Engineer: The target is EKC/KEOPS complex subunit CGI121 from Komagataella.

Target sequence: MTTLVLPQFPETKILIAQYQNVKNARTIREELIKGNLQFNYAFINAETVASETHLNSAIYRTLINHKNKTMKAKTLHSELIFNLSPFKNIMDAFKKFGIADECSNIIVVRISGDGETEPEIGNLDSVVEGERTEEPIGLHCSTALVKKIFKLNGLRDDLDLSTLISGSIQLR

Starting minibinder: SISEAIEEVYKYAAEFLLGFMFFRDKESYKRFVRKAIRQVRRFLRRLRREARRNPSDSEEYRYLIRQLEKFLRFLEALA

Predicted starting complex, target first:
Amino acid sequence: MTTLVLPQFPETKILIAQYQNVKNARTIREELIKGNLQFNYAFINAETVASETHLNSAIYRTLINHKNKTMKAKTLHSELIFNLSPFKNIMDAFKKFGIADECSNIIVVRISGDGETEPEIGNLDSVVEGERTEEPIGLHCSTALVKKIFKLNGLRDDLDLSTLISGSIQLR
Amino acid sequence: SISEAIEEVYKYAAEFLLGFMFFRDKESYKRFVRKAIRQVRRFLRRLRREARRNPSDSEEYRYLIRQLEKFLRFLEALA
């Protein structure tokens, strides 16, 4: 588990956690659809996140869009999932980058609310049936999948994929 | 080539975002944004020329140009 604070947003704390061998992805997805506040996190398919840089870029874009009142999604966590993606359609972003029923490796992000001094991990451990891990962000990324999604197949194989994906989402 | 253009533009956008995340000072942040606006305008002029010189890749160049035009609007809103 990592706590991140971006310098331009010093009062916003971001919890980043990873889970492997997740057994209840379908339940999590159903509770998200119901709007259950116990599940108010971004639950992200780990296969679609190329690196810490990719994730942090999406988080930063989310906070900028929130500050400027230019978010396309209704919530910060929904906007984060949208900003991980190159898609113009929010539902396409949720379908590809959000938790799916068969996900076993997920990244979970909590962006702090008002008065929250430290994001709590205890509730998250109670709603995710899986093993919390401290692996590097991007370990579970499917290179073939993200190259297809971000339309990078025509580029040289020696290019820094993480950098190109981060640029692609910034240019969306 | 279009591949070189994509690499260069995407790399710049990523480097902008990385630098932007670490600014602490409002005036330094605005100067950084204004510099980025000038660089993106320079990219747009160059890519429009390259698109005309490479009709077989025109659709790919047009997509990249549209991406940069959106980025320019985003930067202008930050300035």
């Amino acid at each position: 588990m990592t706590t991140l604070v971006l310098p331009q947003f010093p009062e916003t704390k971001i919890l980043i956690a990873q889970y492997q061998n997740v057994k209840n992805a379908r339940t999590i997805r159903e509770e998200l659809i119901k709007g259950n506040l116990q599940f108010n996190y971004a639950f992200i398919n780990a296969e679609t996140v190329a690196s810490e840089t990719h994730l942090n870029s999406a988080i930063y874009r989310t906070l900028i869009n929130h500050k400027n009142k230019t978010m396309k999604a209704k919530t910060l966590h929904s906007e984060l999932i949208f900003n991980l993606s190159p898609f113009k359609n929010i539902m396409d972003a949720f379908k590809k980058f959000g938790i799916a029923d068969e996900c076993s490796n997920i990244i979970v992000v909590r962006i702090s609310g008002d008065g929250e001094t430290e994001p709590e991990i205890g509730n998250l451990d109670s709603v995710v049936e899986g093993e919390r891990t401290e692996e590097p962000i991007g370990l579970h990324c499917s290179t073939a999948l993200v190259k297809k999604i971000f339309k990078l197949n025509g580029l040289r194989d020696d290019l820094d994929l993480s950098t190109l994906i981060s640029g692609s989402i910034q240019l969306r | 080539s279009i591949s070189e253009a994509i690499e260069e533009v995407y790399k710049y956008a990523a480097e902008f975002l990385l630098g932007f995340m670490f600014f602490r000072d409002k005036e330094s942040y605005k100067r950084f944004v204004r510099k980025a606006i000038r660089q993106v305008r320079r990219f747009l002029r160059r890519l429009r020329r390259e698109a005309r010189r490479n009709p077989s890749d025109s659709e790919e160049y047009r997509y990249l140009i549209r991406q940069l035009e959106k980025f320019l609007r985003f930067l202008e809103a930050l300035a």

Analyst: Every structure and outcome here is a computed prediction, with nothing measured in an assay.

Engineer: Suppose the binder takes Leu68 to Tyr, Lys70 to Tyr and Phe71 to Trp. Is that an upgrade?

Analyst: No, a predicted downgrade. In the binder's third helix, Leu68 grazes the target's Leu171, Lys70 hydrogen-bonds to its Arg172 backbone, and Phe71 rests on its Gln170 and Leu171. Larger aromatics may crowd this patch, but the design has no reliable pose to confirm that.

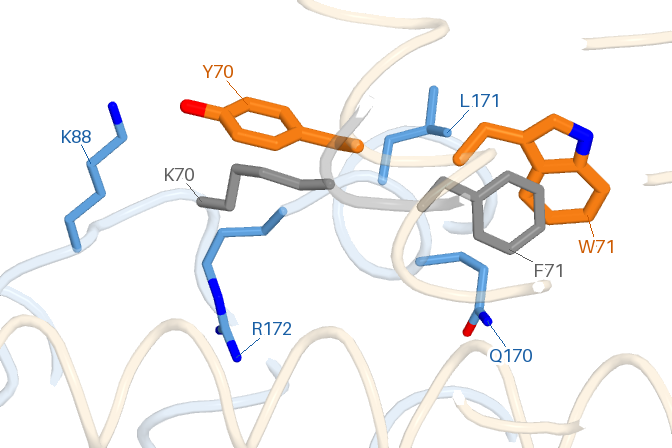
Binder mutations Lys70 to Tyr and Phe71 to Trp are overlaid on the earlier pose near target Gln170, Leu171 and Arg172, with old side chains gray, new ones orange and target residues blue. Throughout, dashed lines are the polar contacts of just the one model drawn; the text counts only contacts that most of the models share.

Engineer: What do Tyr10 to Val, Ala14 to Ser and Phe20 to Tyr do to the interaction?

Analyst: They are predicted to loosen it. Along the binder's first helix, Tyr10 covers the target's Leu164, Ser168 and Leu171, Ala14 meets its Thr163 and Ser166, and Phe20 its Gln8, Tyr60 and Ile64. Valine could leave the leucines underpacked, though placement becomes uncertain and no mutation is isolated.

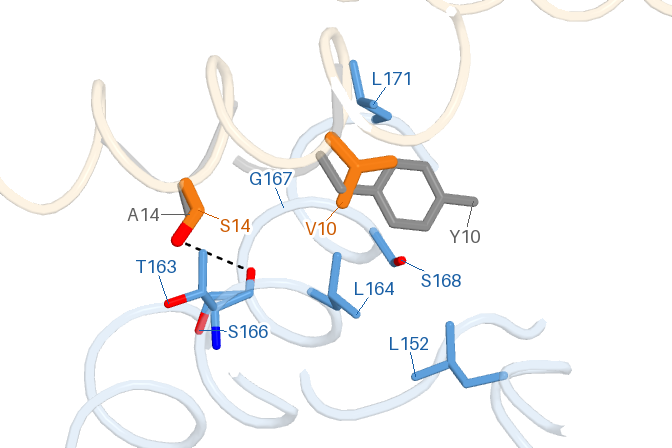
Tyr10 to Val and Ala14 to Ser appear with target Thr163, Leu164, Ser166 and Leu171.

Engineer: Would Phe16 to Tyr disrupt binding?

Analyst: Yes, predicted binding is disrupted, and no convincing pose remains. Phe16, in the first helix, only brushes the target's Gln170, so the contacts don't explain why an added hydroxyl matters.

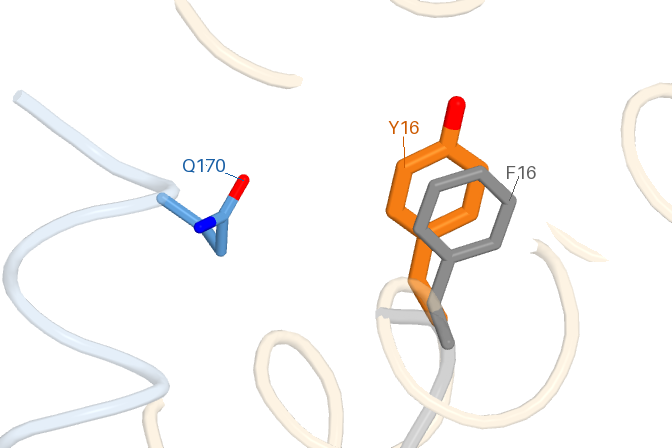
Phe16 to Tyr is shown beside target Gln170.

Engineer: Is a design with Tyr10 to Phe, Phe23 to Leu and Phe71 to Met worse than the incumbent?

Analyst: Yes, it is predicted to be worse, with its docking unresolved. It removes a hydroxyl and a ring from positions flanking the target's Leu171, and shrinks a loop residue that skims the target's Pro7 and Gln8. Any of these could be responsible.

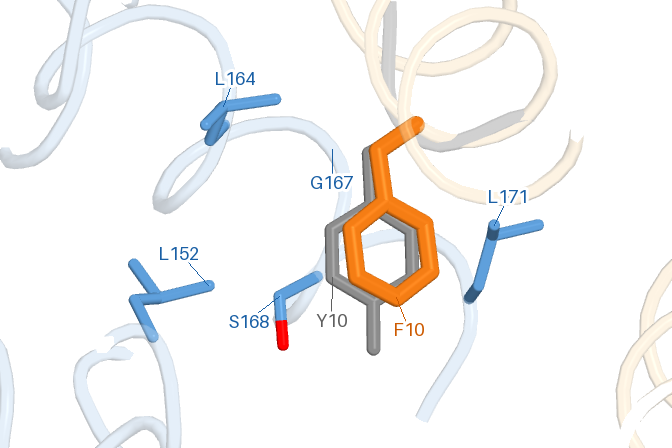
Tyr10 to Phe is drawn with target Leu164, Ser168 and Leu171.

Engineer: Would Glu7 to Val, Ala14 to Asn and Phe71 to Leu be an upgrade?

Analyst: No, a computed downgrade. Glu7, in the first helix, forms a salt bridge with the target's Arg156, which valine cannot make. Position 14 also grows and position 71 loses its ring. Without a trustworthy pose, the cause stays open.

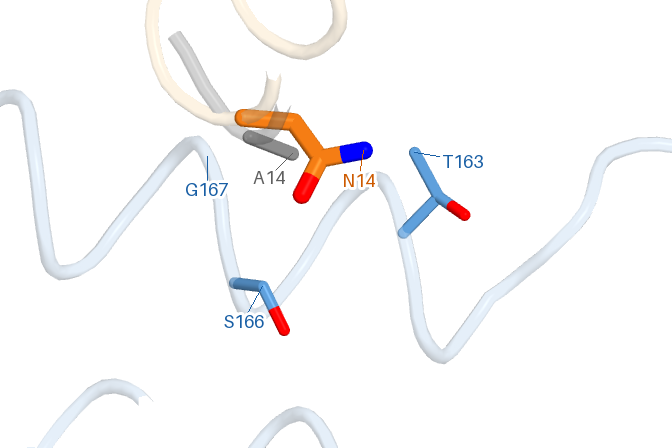
Ala14 to Asn is overlaid on the earlier pose near target Thr163, Ser166 and Gly167.

Engineer: Say what Ala14 to Glu and Lys70 to Glu do to the interaction.

Analyst: The modelled interaction loosens, and the binder has no clear placement. Glutamate brings bulk and charge against the target's Thr163 and Ser166, while reversing the charge at position 70 may cost the hydrogen bond to the target's Arg172 backbone.

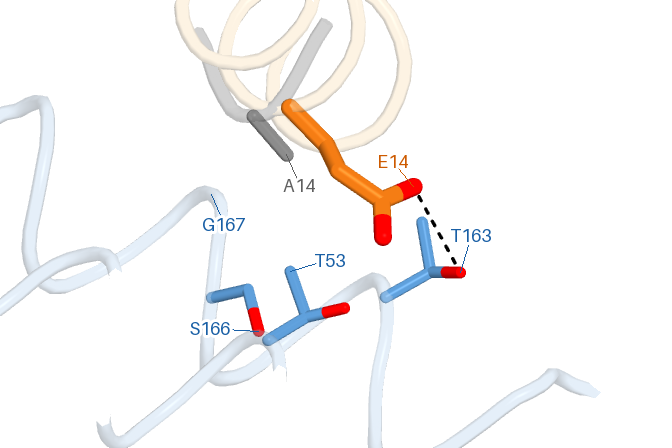
Ala14 to Glu appears with target Thr163, Ser166 and Gly167.

Engineer: Does Tyr10 to Arg alone disrupt binding?

Analyst: Yes, in the prediction it does. No dependable pose emerges, but trading a ring for a flexible, charged side chain plausibly suits the target's hydrophobic Leu164 and Leu171 poorly.

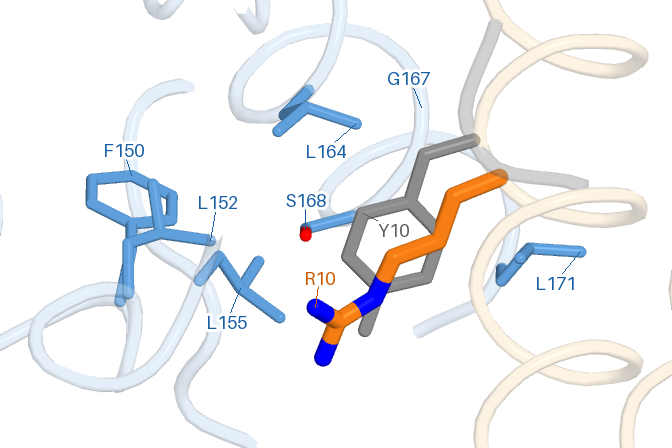
Tyr10 to Arg is shown among target Leu152, Leu164 and Leu171.

Engineer: Is Tyr10 to Trp with Phe20 to Glu worse than the incumbent?

Analyst: Yes, worse by prediction. Tryptophan may be too broad for the tyrosine's site, or glutamate may sit badly by the target's Tyr60 and Ile64. The pose is too doubtful to tell.

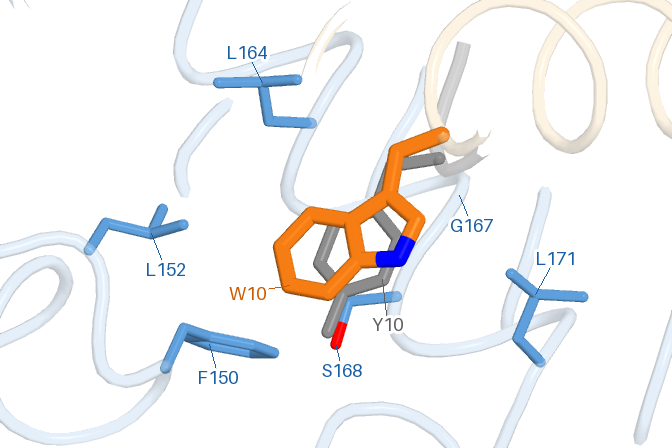
Tyr10 to Trp is drawn against target Leu164, Ser168 and Leu171.

Engineer: Suppose we pair Tyr10 to Phe with Phe71 to Gln. An upgrade?

Analyst: No, an expected downgrade, again without a settled pose. Glutamine offers the target's Leu171 less hydrophobic cover. Both designs with Phe10 also alter position 71, so neither proves that the hydroxyl matters.

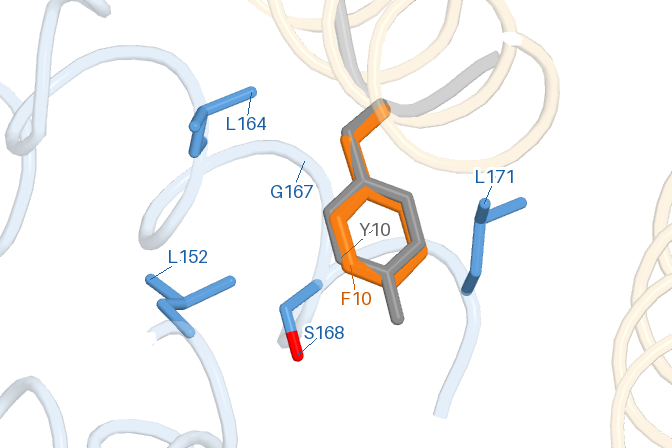
Tyr10 to Phe sits near target Leu152, Leu164 and Leu171.

Engineer: What do Ala14 to Gly and Gln67 to Arg do to the interaction?

Analyst: They are predicted to tighten it greatly, and this becomes the incumbent. Gly14 only grazes the target's Thr163, Ser166 and Gly167, while Arg67, in the third helix, keeps glutamine's contact with the target's Leu171. The binder's Glu7 gains the target's Leu155 and a hydrogen bond to its Arg156 backbone, and the binder's Leu17 reaches target Ser166, though binder Phe74 leaves target Ile64. Dropping a methyl may let the helices nestle closer, but neither mutation can take sole credit.

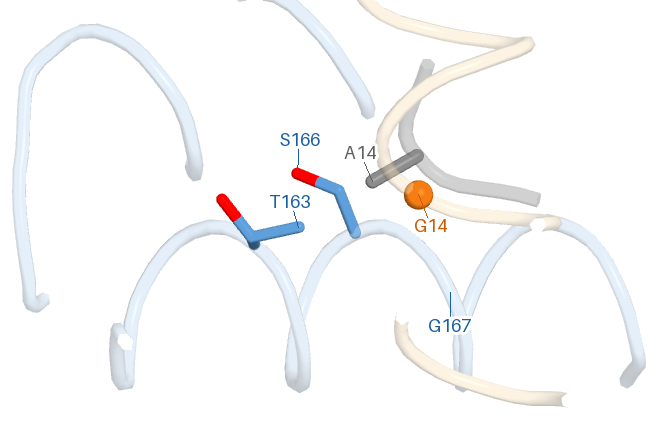
Ala14 to Gly is shown facing target Thr163, Ser166 and Gly167.

Engineer: Would Gly14 to Tyr disrupt binding?

Analyst: Yes, modelled binding suffers. The ring packs against the target's Thr53, Thr163 and Ser166, and some contacts appear elsewhere, but binder Glu7 and Leu17 lose what they just gained. The bulk probably shifts the helix, so touching more here need not mean fitting better.

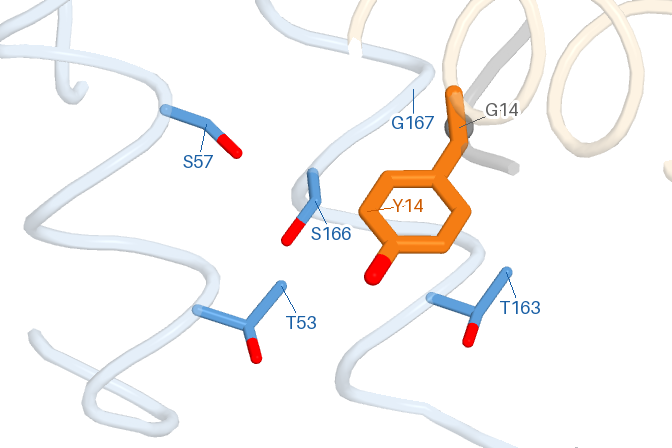
Gly14 to Tyr appears with target Thr53, Thr163 and Ser166.

Engineer: Is Arg67 to Trp worse than the incumbent?

Analyst: Yes, far worse in the prediction, with no credible pose. Arginine lies against the target's Leu171 and hydrogen-bonds to its Ser168 backbone. Like the original glutamine, it is flexible and polar, whereas a rigid indole may not fit.

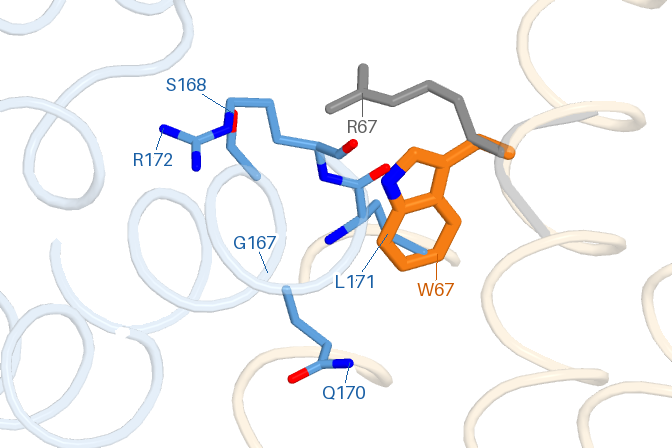
Arg67 to Trp is overlaid on the earlier pose near target Ser168, Leu171 and Arg172.

Engineer: Would Glu7 to Val with Phe20 to Asn be an upgrade?

Analyst: No, more of a wash by prediction, so the incumbent stays. Val7 keeps the target's Leu155 and Leu159 but loses its Arg156. Asn20 retains the backbone hydrogen bond to the target's Gln8 and adds a hydrogen bond to its Tyr60. Gains and losses may cancel.

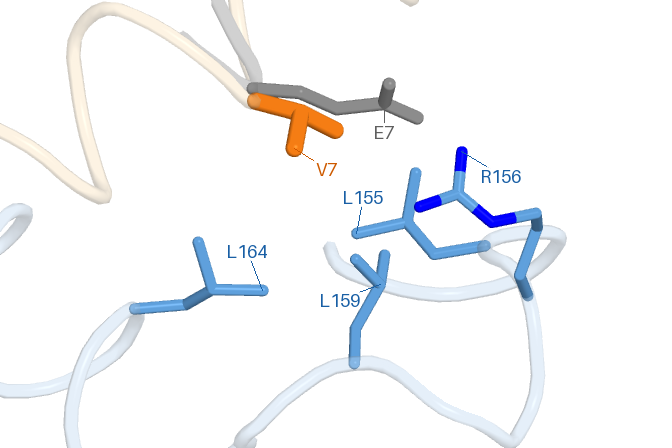
Glu7 to Val is drawn with target Leu155, Arg156 and Leu159.

Engineer: Say what Ser3 to Asn does to the interaction.

Analyst: It tightens the predicted interaction and is carried forward. Near the start of the first helix, serine hardly reaches the target's Leu155. Asparagine packs against it and hydrogen-bonds to the target's Gly154 backbone. That longer polar reach likely explains the gain, although binder Arg24 loses target Pro7.

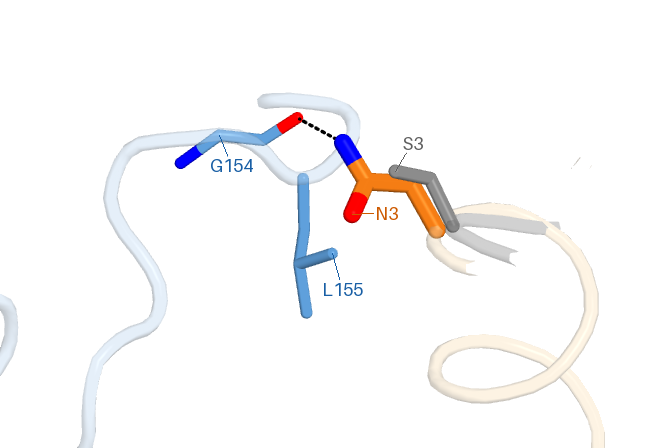
Ser3 to Asn is shown beside target Gly154 and Leu155.

Engineer: Would Glu7 to Gly, Leu18 to Gln and Phe23 to Met disrupt binding?

Analyst: No, they enhance predicted binding, and all are kept. In the first helix, Gln18 preserves leucine's packing on the target's Thr53 and Ser166 and adds hydrogen bonds to its Thr163 and Ser166. An amide seems suited to these hydroxyls, though its contribution isn't isolated. Gly7 gives up the target's Arg156, and Met23 keeps the backbone hydrogen bond to its Gln8. Binder Lys11 gains target Leu159 and binder Arg24 regains target Pro7, while binder Arg67 loses its hydrogen bond to target Ser168.

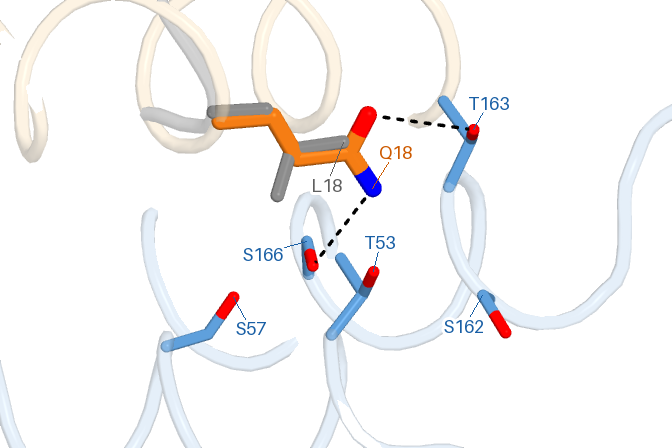
Leu18 to Gln appears with target Thr53, Thr163 and Ser166.

Engineer: Which design comes out best overall?

Analyst: That last one, predicted to bind far better than the start. It carries Asn3, Gly7, Gly14, Gln18, Met23 and Arg67.

Final minibinder: SINEAIGEVYKYAGEFLQGFMFMRDKESYKRFVRKAIRQVRRFLRRLRREARRNPSDSEEYRYLIRRLEKFLRFLEALA

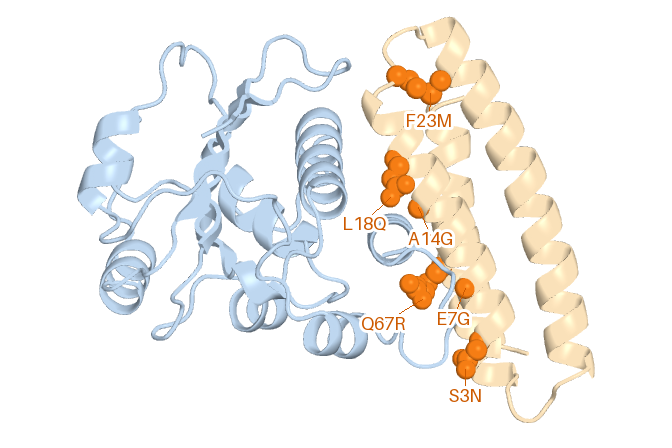
The final complex shows the target in pale blue, the binder in pale orange and side chains that differ from the start as orange spheres.

Engineer: So what does this target want from a binder?

Analyst: The predictions favor a closely fitted first helix with a hydrophobic face. The binder's Tyr10, Ala13 and Phe71 gather around the target's Leu171, while the binder's Leu17, Phe20 and Met21 cover the target's Tyr60. Every design replacing Tyr10 or Phe71 fares worse, though only Tyr10 to Arg is tested alone.

Around that core, they favor polar side chains that reach a partner: Asn3 for the target's Gly154 backbone, Gln18 for its Thr163 and Ser166, and Lys70 for its Arg172 backbone. Position 14 appears to prefer minimal bulk, and position 67 a flexible residue such as arginine. Glu7 looks dispensable, and asparagine is tolerated at position 20 alongside Val7. The clearest things to avoid are arginine at 10, tyrosine at 14 or 16, and tryptophan at 67.